Side-chain changes in a nanobody designed against a folate-pathway pyrophosphokinase

The target is 2-amino-4-hydroxy-6-hydroxymethyldihydropteridine pyrophosphokinase: MTLAYVALGSNLEQPQQQVRAALAALGHLDGATLLRHSSLYRTAPVGYADQPDFINAVALLDTELPPLRLLDALLALEQRFGRQRSFRNAPRVLDLDLLYYDGVFLEEPRLILPHPRMRERAFVMVPLAEIAAGATLPGVGDIAALAADLAGSGVARLDDESNPNKQEQA

The starting binder is a nanobody: QVQLQESGGGLVQAGGSLRLSCAASGSILSTYFMGWYRQAPGKQRELVAVIYDVYIRYADSVKGRFTISRDNAKNTVYLQMDSLRPEDTAVYYCNAESVRRPDEEYWGQGTQVTVSS

The predicted pose of the binder on its target:
């Protein structure tokens, strides 16, 4: 059993519902257990004009799946959260990114671990620090310090008022 | 093995309402994407609505008129169909797709909905 961090992002349709449901689904994957997850965060889109804000979160999994098998499971789950409208350059329904897999440095065409850009992304590092602030991850660095350097980058926590209304919508 | 049983179909006049139910065997709704599909005579089966946890998606043709919901205590998924139209006439099928095993899928036997003008 090995620890892995996964980033979640969505900016289309019902992005908060998609991220929350994706977190629930991560807890039910064959060969993995969801140990913790961050709050949801709202962030401004990167590189796209007129795109809606993203909803982002980070999850910690305890997994028996090897890295490429875990990637396959994440990609299959993304397919389930497809949406009706898909435009070539822009819309994202749900993104699941494998960020870190404990004890593994990997450079494959389909997967590089630790994720090569995670250190530079506030929408990854700020949520990650919520659940891993005391960690220094090999190949990434001191999580709390990295997240602090990215503070003020337009990433805002959303979950402070949502708990009383966290009900199964049907 | 998951078994799905639909009920609630029937004949209704245009503008009317029906509520379909899909009872699932076992306490498994949290680990399956639950959905409603329909098939009109001579047409392919098409998605109507899907629900998983708090995520809900509707076909464009039914948005604002149909509501999918679930009751985990009763292991039942519902489709409330309001403002029904003759083109909603079809056999409606309940579907369950496993989160755990992506190729694992189950279908009910279907329930007929007929909307008269």
């Amino acid at each position: 059993m090995t620890l892995a961090y996964v980033a979640l992002g969505s900016n289309l349709e019902q992005p908060q519902q998609q991220v929350r449901a994706a977190l629930a689904a991560l807890g039910h994957l064959d060969g993995a257990t969801l140990l913790r997850h961050s709050s949801l965060y709202r962030t401004a889109p990167v590189g796209y004009a007129d795109q809606p804000d993203f909803i982002n979160a980070v999850a910690l999994l305890d997994t028996e799946l090897p890295p490429l098998r875990l990637l396959d499971a994440l990609l299959a789950l993304e397919q389930r959260f497809g949406r009706q409208r898909s435009f070539r350059n822009a819309p994202r329904v749900l993104d699941l990114d494998l960020l870190y897999y404990d004890g593994v440095f990997l450079e494959e065409p389909r997967l590089i671990l630790p994720h090569p850009r995670m250190r530079e992304r506030a929408f990854v590092m700020v949520p990650l620090a919520e659940i891993a602030a005391g960690a220094t991850l090999p190949g990434v660095g001191d999580i709390a310090a990295l997240a602090a350097d990215l503070a003020g980058s337009g990433v805002a926590r959303l979950d402070d008022e949502s708990n009383p209304n966290k009900q199964e919508q049907a | 093995q998951v078994q799905l049983q639909e009920s609630g179909g029937g004949l209704v006049q245009a503008g009317g309402s029906l509520r379909l139910s899909c009872a699932a065997s076992g306490s498994i709704l949290s680990t399956y994407f639950m959905g409603w599909y329909r098939q009109a005579p001579g047409k392919q089966r098409e998605l109507v609505a899907v629900i998983y946890d708090v995520y809900i998606r509707y076909a464009d043709s039914v948005k604002g008129r149909f509501t999918i919901s679930r009751d985990n205590a009763k292991n039942t998924v519902y489709l409330q169909m309001d403002s029904l139209r003759p083109e909603d006439t079809a056999v409606y099928y309940c579907n369950a797709e496993s989160v755990r095993r992506p190729d694992e899928e189950y279908w009910g036997q279907g329930t007929q909905v007929t909307v008269s003008s």

The site comprises two helical stretches of the target, Q17 to H28 and A76 to R80, and adjoining loops. The binder, numbered sequentially along its chain, reaches it through CDR1 (including T31 and F33), CDR2 (around Y52 to R57) and CDR3 (around S98 to P102). All structures and effects here are computed, and none is measured. Each design is compared with the baseline, the best design up to that point.

D53G/I56T/S98D/P102E is predicted to reduce affinity sharply, and no reliable complex emerges. In the baseline, binder D53 rests against target A21 and A24, P102 lies on A76, and the backbones of S98 and P102 hydrogen-bond to R80. Acids near an arginine might seem suitable, but they could disturb the loop shape behind those bonds.

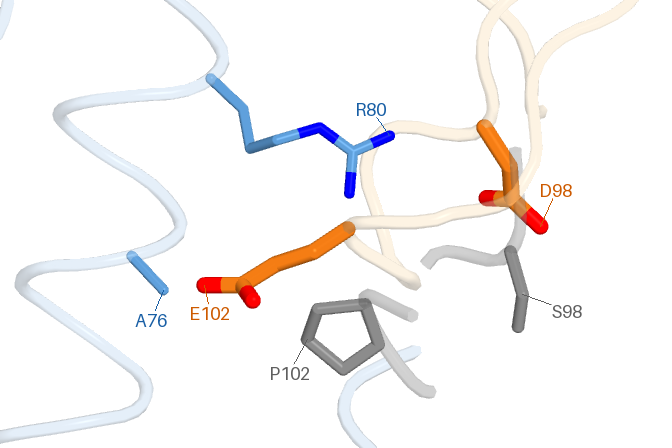
P102E and S98D beside target A76 and R80, with old side chains gray, new ones orange and target residues blue. The close-ups each come from a single predicted structure, whose polar contacts are dashed; a bond that most other predictions lack is treated as absent in the text.

With Y52D/D53N/I56V/E97Q, the binder is expected to bind far less tightly, again without a settled position. Binder Y52 normally covers target A21, A24 and A25. Aspartate is short and charged, a plausible mismatch for these methyl groups, although it is not tested alone.

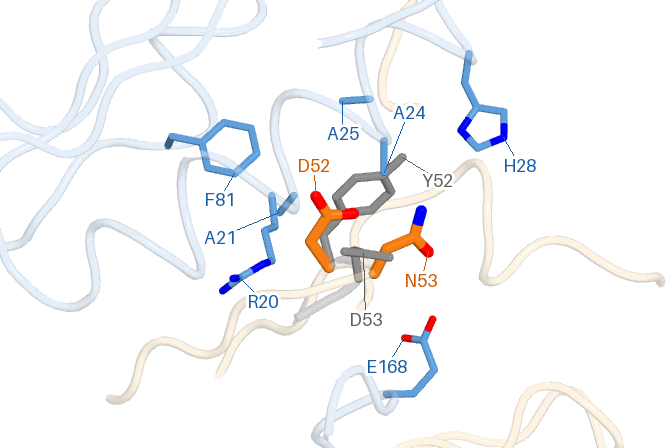
Y52D and D53N, overlaid on the baseline pose, near target A21, A24, A25 and H28.

The predicted effect of Y52W is strongly detrimental. Tyrosine covers the alanines and hydrogen-bonds to target H28 and the A25 backbone, whereas tryptophan yields no dependable model. The larger ring probably does not fit.

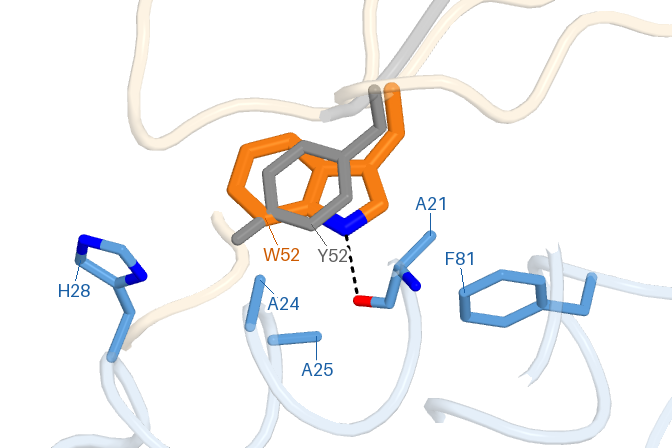
Y52W with target A21, A24, A25, H28 and F81.

S30N/Y52F/D53S/Y55F leaves predicted binding about as it was, and the baseline stays. Binder F52 still covers the alanines without tyrosine's hydrogen bonds, and F55 still meets target Q18 and F81. N30 gains a backbone bond to H28, while S53 loses A24 and I56 loses its bond to Q14. The rings appear to matter more than their hydroxyls, though gains may mask losses.

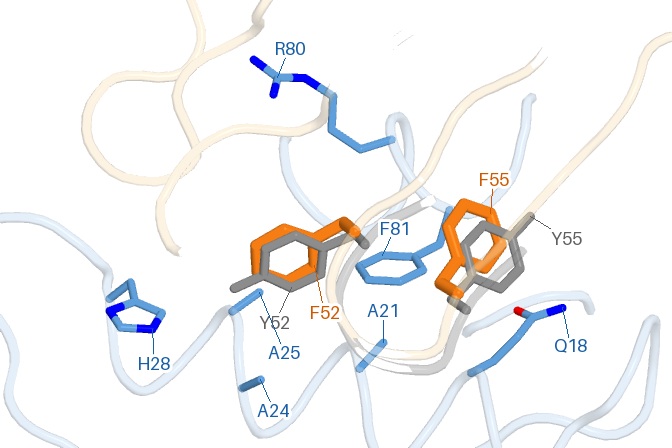
Y52F and Y55F among target Q18, A21, A24, A25 and F81.

Against the baseline, V50Q/R57L/Y58L/E97D has the predicted advantage and is carried forward. Binder E97 only grazed target R80, but D97 forms salt bridges with both R80 and R83, and R101 now pairs with target D30. Q50 and L58 make marginal contacts, and L57 trades a hydrogen bond to the G82 backbone for packing. The new charge pairs are a likely, though unisolated, source of the gain.

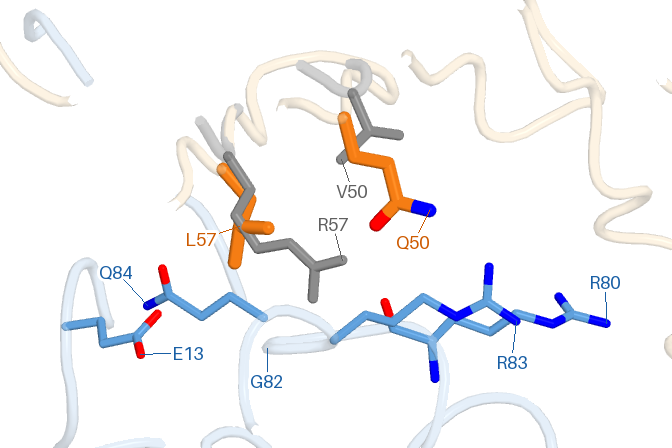
R57L and V50Q near target R80, G82, R83 and Q84.

Modelled engagement falls steeply with S30R/D53L/L57I/S98E. The baseline contacts of binder D53 with the alanines, L57 with target G82 and Q84, and S98 with R80 give way to an uncertain arrangement, and no single change can be blamed.

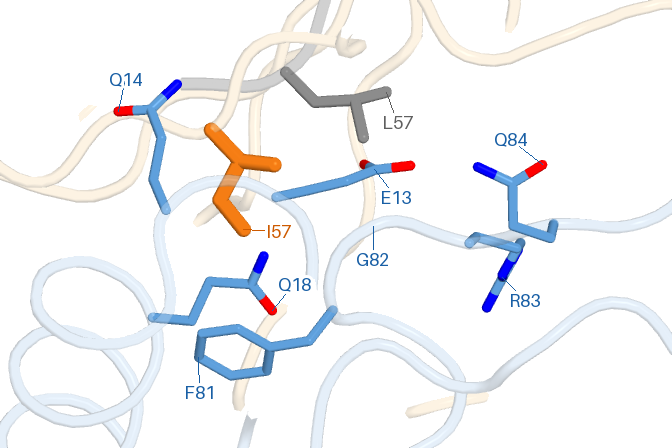
L57I near target G82, R83 and Q84.

F33Y/Q50Y/L57Y/S98W is predicted to be strongly affinity-reducing, with no credible docking. All these changes add bulk around target R80 to Q84, where binder F33 already sits against L77, R80 and F81. Crowding is a reasonable guess.

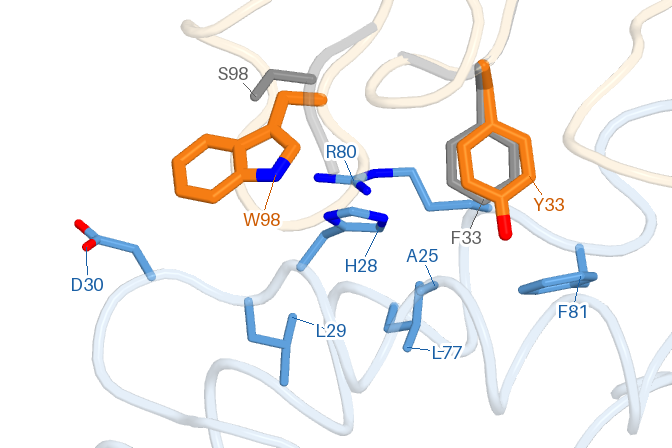
F33Y and S98W, overlaid on the baseline pose, near target L77, R80 and F81.

With D97E, the binder is expected to bind less tightly. Glutamate keeps the salt bridge to target R83 but loses R80, and binder R101 parts from D30. Since the charge is unchanged, the shorter aspartate seems better placed between the arginines, which supports its part in the earlier gain.

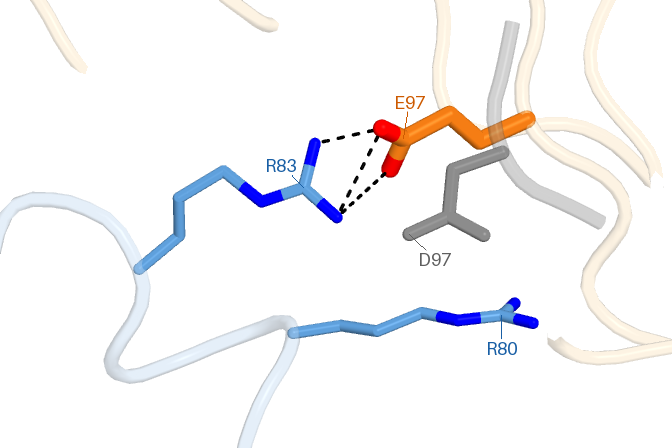
D97E with target R80 and R83.

The computed effect of Y55R/L58G/S98N/R101E is severely detrimental, and the binder's placement becomes unclear. The design removes the ring of binder Y55 from target Q18 and F81, along with its bond to the G82 backbone. It also turns R101, the partner of target D30, into a potentially repulsive acid.

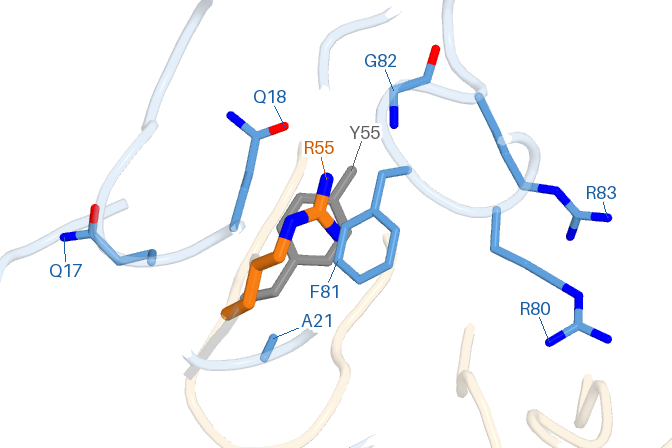
Y55R, overlaid on the baseline pose, near target Q18, F81 and G82.

Y52Q reduces predicted binding. Where the ring lay firmly across the alanines, glutamine merely brushes target A21, A25 and F81. Binder V54 gains contact with R20 and A21, and binder K63 pairs with target E13, but these apparently cannot replace a flat nonpolar face.

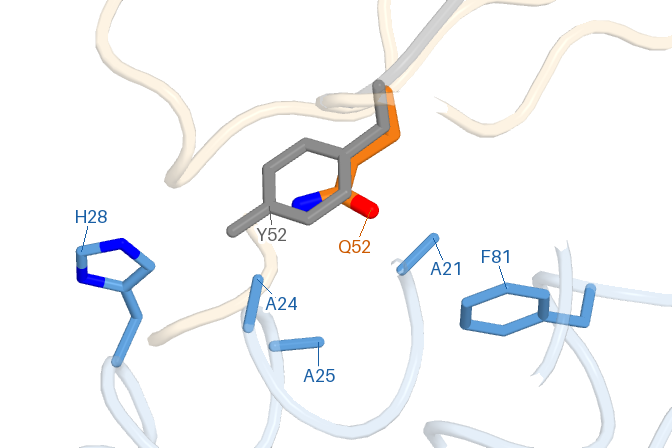
Y52Q with target A21, A24, A25 and F81.

The predicted comparison favors I56R, which joins the baseline. Binder I56 bonded through its backbone to target Q14, whereas R56 only skims Q14 and Q17. Elsewhere, Q50 gains a hydrogen bond to the R80 backbone and K63 pairs with E13. The arginine's own contacts do not explain the gain, which may be indirect.

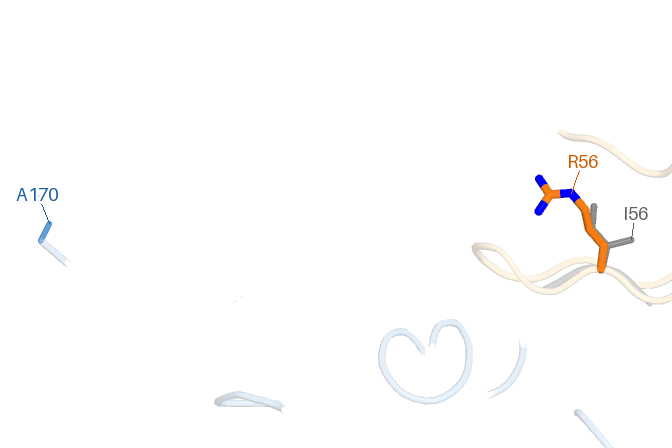
I56R with target A170.

Modelled engagement is greatly reduced by S98Q, which leaves no trustworthy complex. Binder S98 holds target R80 through its backbone, a bond glutamine could in principle keep. The small side chain may therefore be needed for CDR3 to take its shape, consistent with every earlier replacement there.

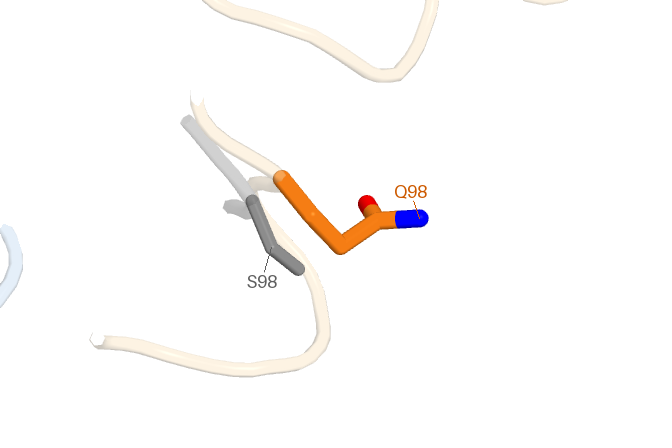
S98Q, with no target residue near enough to draw.

E105S is predicted to be roughly affinity-neutral and is not retained. The salt bridge from binder E105 to target R83 dwindles to a faint contact, while L47 meets G82 and binder D60 approaches the like-charged target E13. The bridge seems dispensable, perhaps because D97 also engages R83.

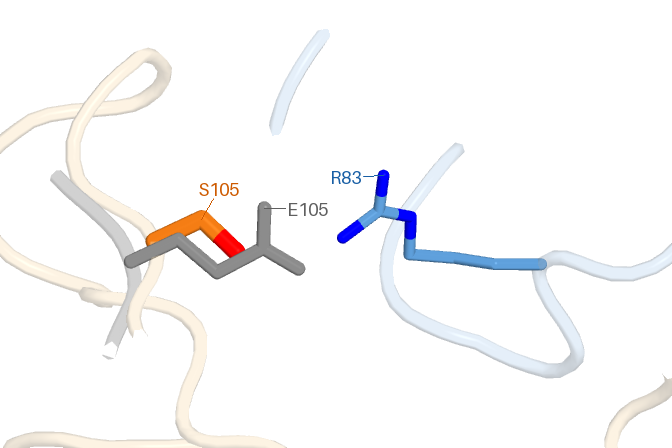
E105S with target R83.

With Y52F/Y55F/D97E/R101N, the binder is expected to bind much less tightly. The phenylalanines keep the ring contacts, though binder position 52 loses its bond to target H28. E97 bridges only R80, N101 makes no lasting contact, and Q50 loses the R80 backbone. D97E, unfavorable alone, probably contributes, but the other changes may deepen the loss.

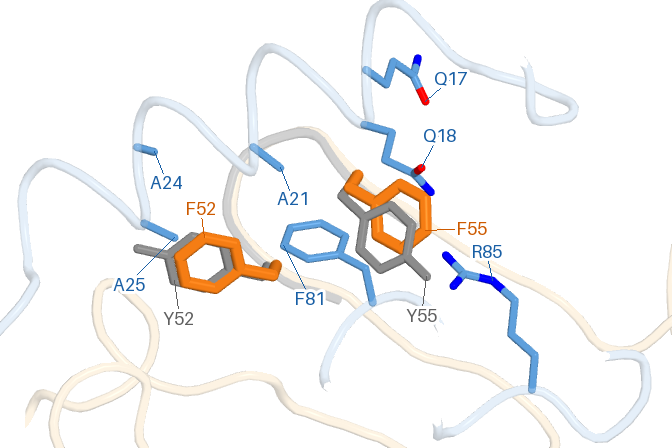
Y55F and Y52F among target Q18, A21, A24, A25 and F81.

The predicted effect of T31S/Y52R/D97N/S98Q is heavily detrimental, and no convincing arrangement remains. The design trims binder T31 beside target H28, puts a charge at the alanine patch and neutralizes the partner of R80 and R83. S98Q alone already causes such a collapse, so little is learned about the rest.

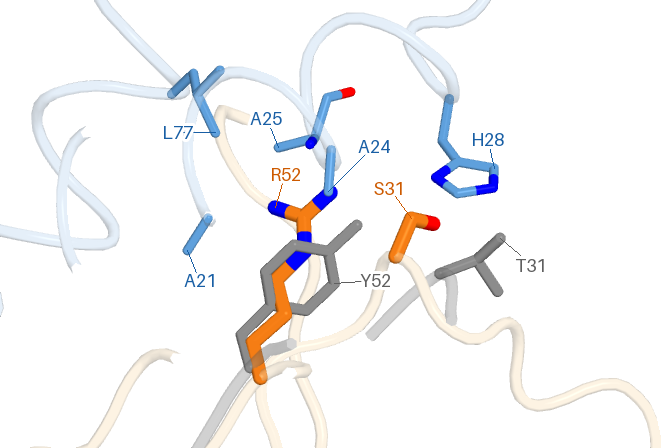
Y52R and T31S, overlaid on the baseline pose, near target A21, A24, A25 and H28.

L57N boosts predicted binding and is carried forward. In the current baseline, binder L57 has no consistent partner, while asparagine hydrogen-bonds to target Q84, and R56 recovers the backbone bond to Q14. A short amide appears well matched to this polar loop.

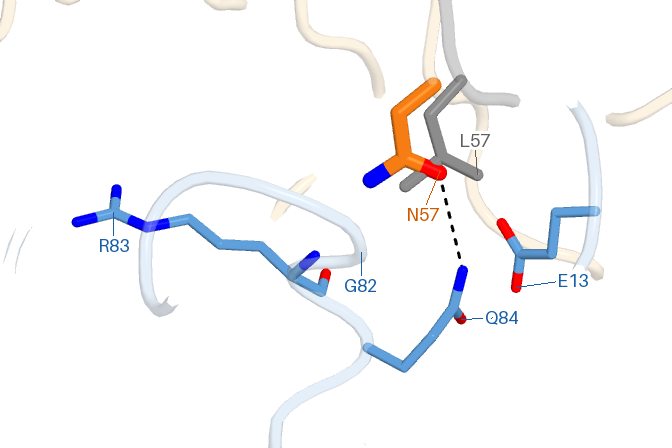
L57N near target G82, R83 and Q84.

Against Q50N/Y52D/N57R/L58I, the baseline keeps a large predicted advantage, and the variant cannot be placed with confidence. It shortens binder Q50, which reached the target R80 backbone, replaces the amide bonded to Q84, and strips the ring from the alanines. Any of these could be responsible.

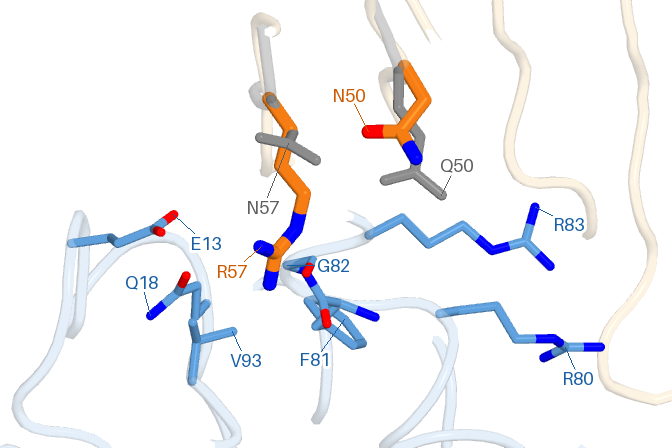
N57R and Q50N, overlaid on the baseline pose, near target R80, F81, G82 and R83.

Modelled engagement drops drastically with F33Y, leaving no well-defined complex. Binder F33 nestles against target L77, R80 and F81, and tyrosine adds only a hydroxyl. That group presumably lacks room or a polar partner there.

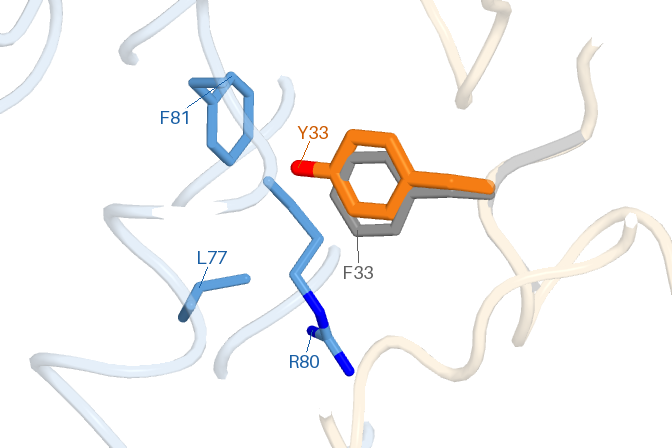
F33Y, overlaid on the baseline pose, with target L77, R80 and F81.

The best design overall carries V50Q/I56R/R57N/Y58L/E97D. It is predicted to bind far better than the start, with a confidently modelled interface in which framework Y37 and L47 also meet target R83. Its sequence is: QVQLQESGGGLVQAGGSLRLSCAASGSILSTYFMGWYRQAPGKQRELVAQIYDVYRNLADSVKGRFTISRDNAKNTVYLQMDSLRPEDTAVYYCNADSVRRPDEEYWGQGTQVTVSS

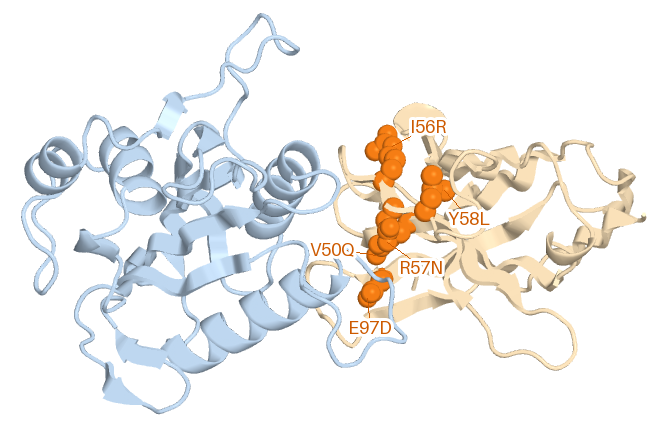
The final complex, with the target pale blue, the binder pale orange and side chains differing from the start as orange spheres.

The predictions favor a binder with closely fitted rings: phenylalanine at 33 against target L77, R80 and F81, tyrosine or possibly phenylalanine at 52 over A21, A24 and A25, and a similar ring at 55 against Q18 and F81. Around these, they favor aspartate at binder position 97 for target R80 and R83, serine at 98, asparagine at 57 for Q84, and arginine at 56, whose role is less clear. Binder Q50, bonded to the R80 backbone, and R100, paired with D30, complete the polar contacts, although neither is tested alone. The changes to avoid are a hydroxyl on ring 33, a larger ring or a non-aromatic polar residue at 52, a longer acid at 97 and added bulk at 98.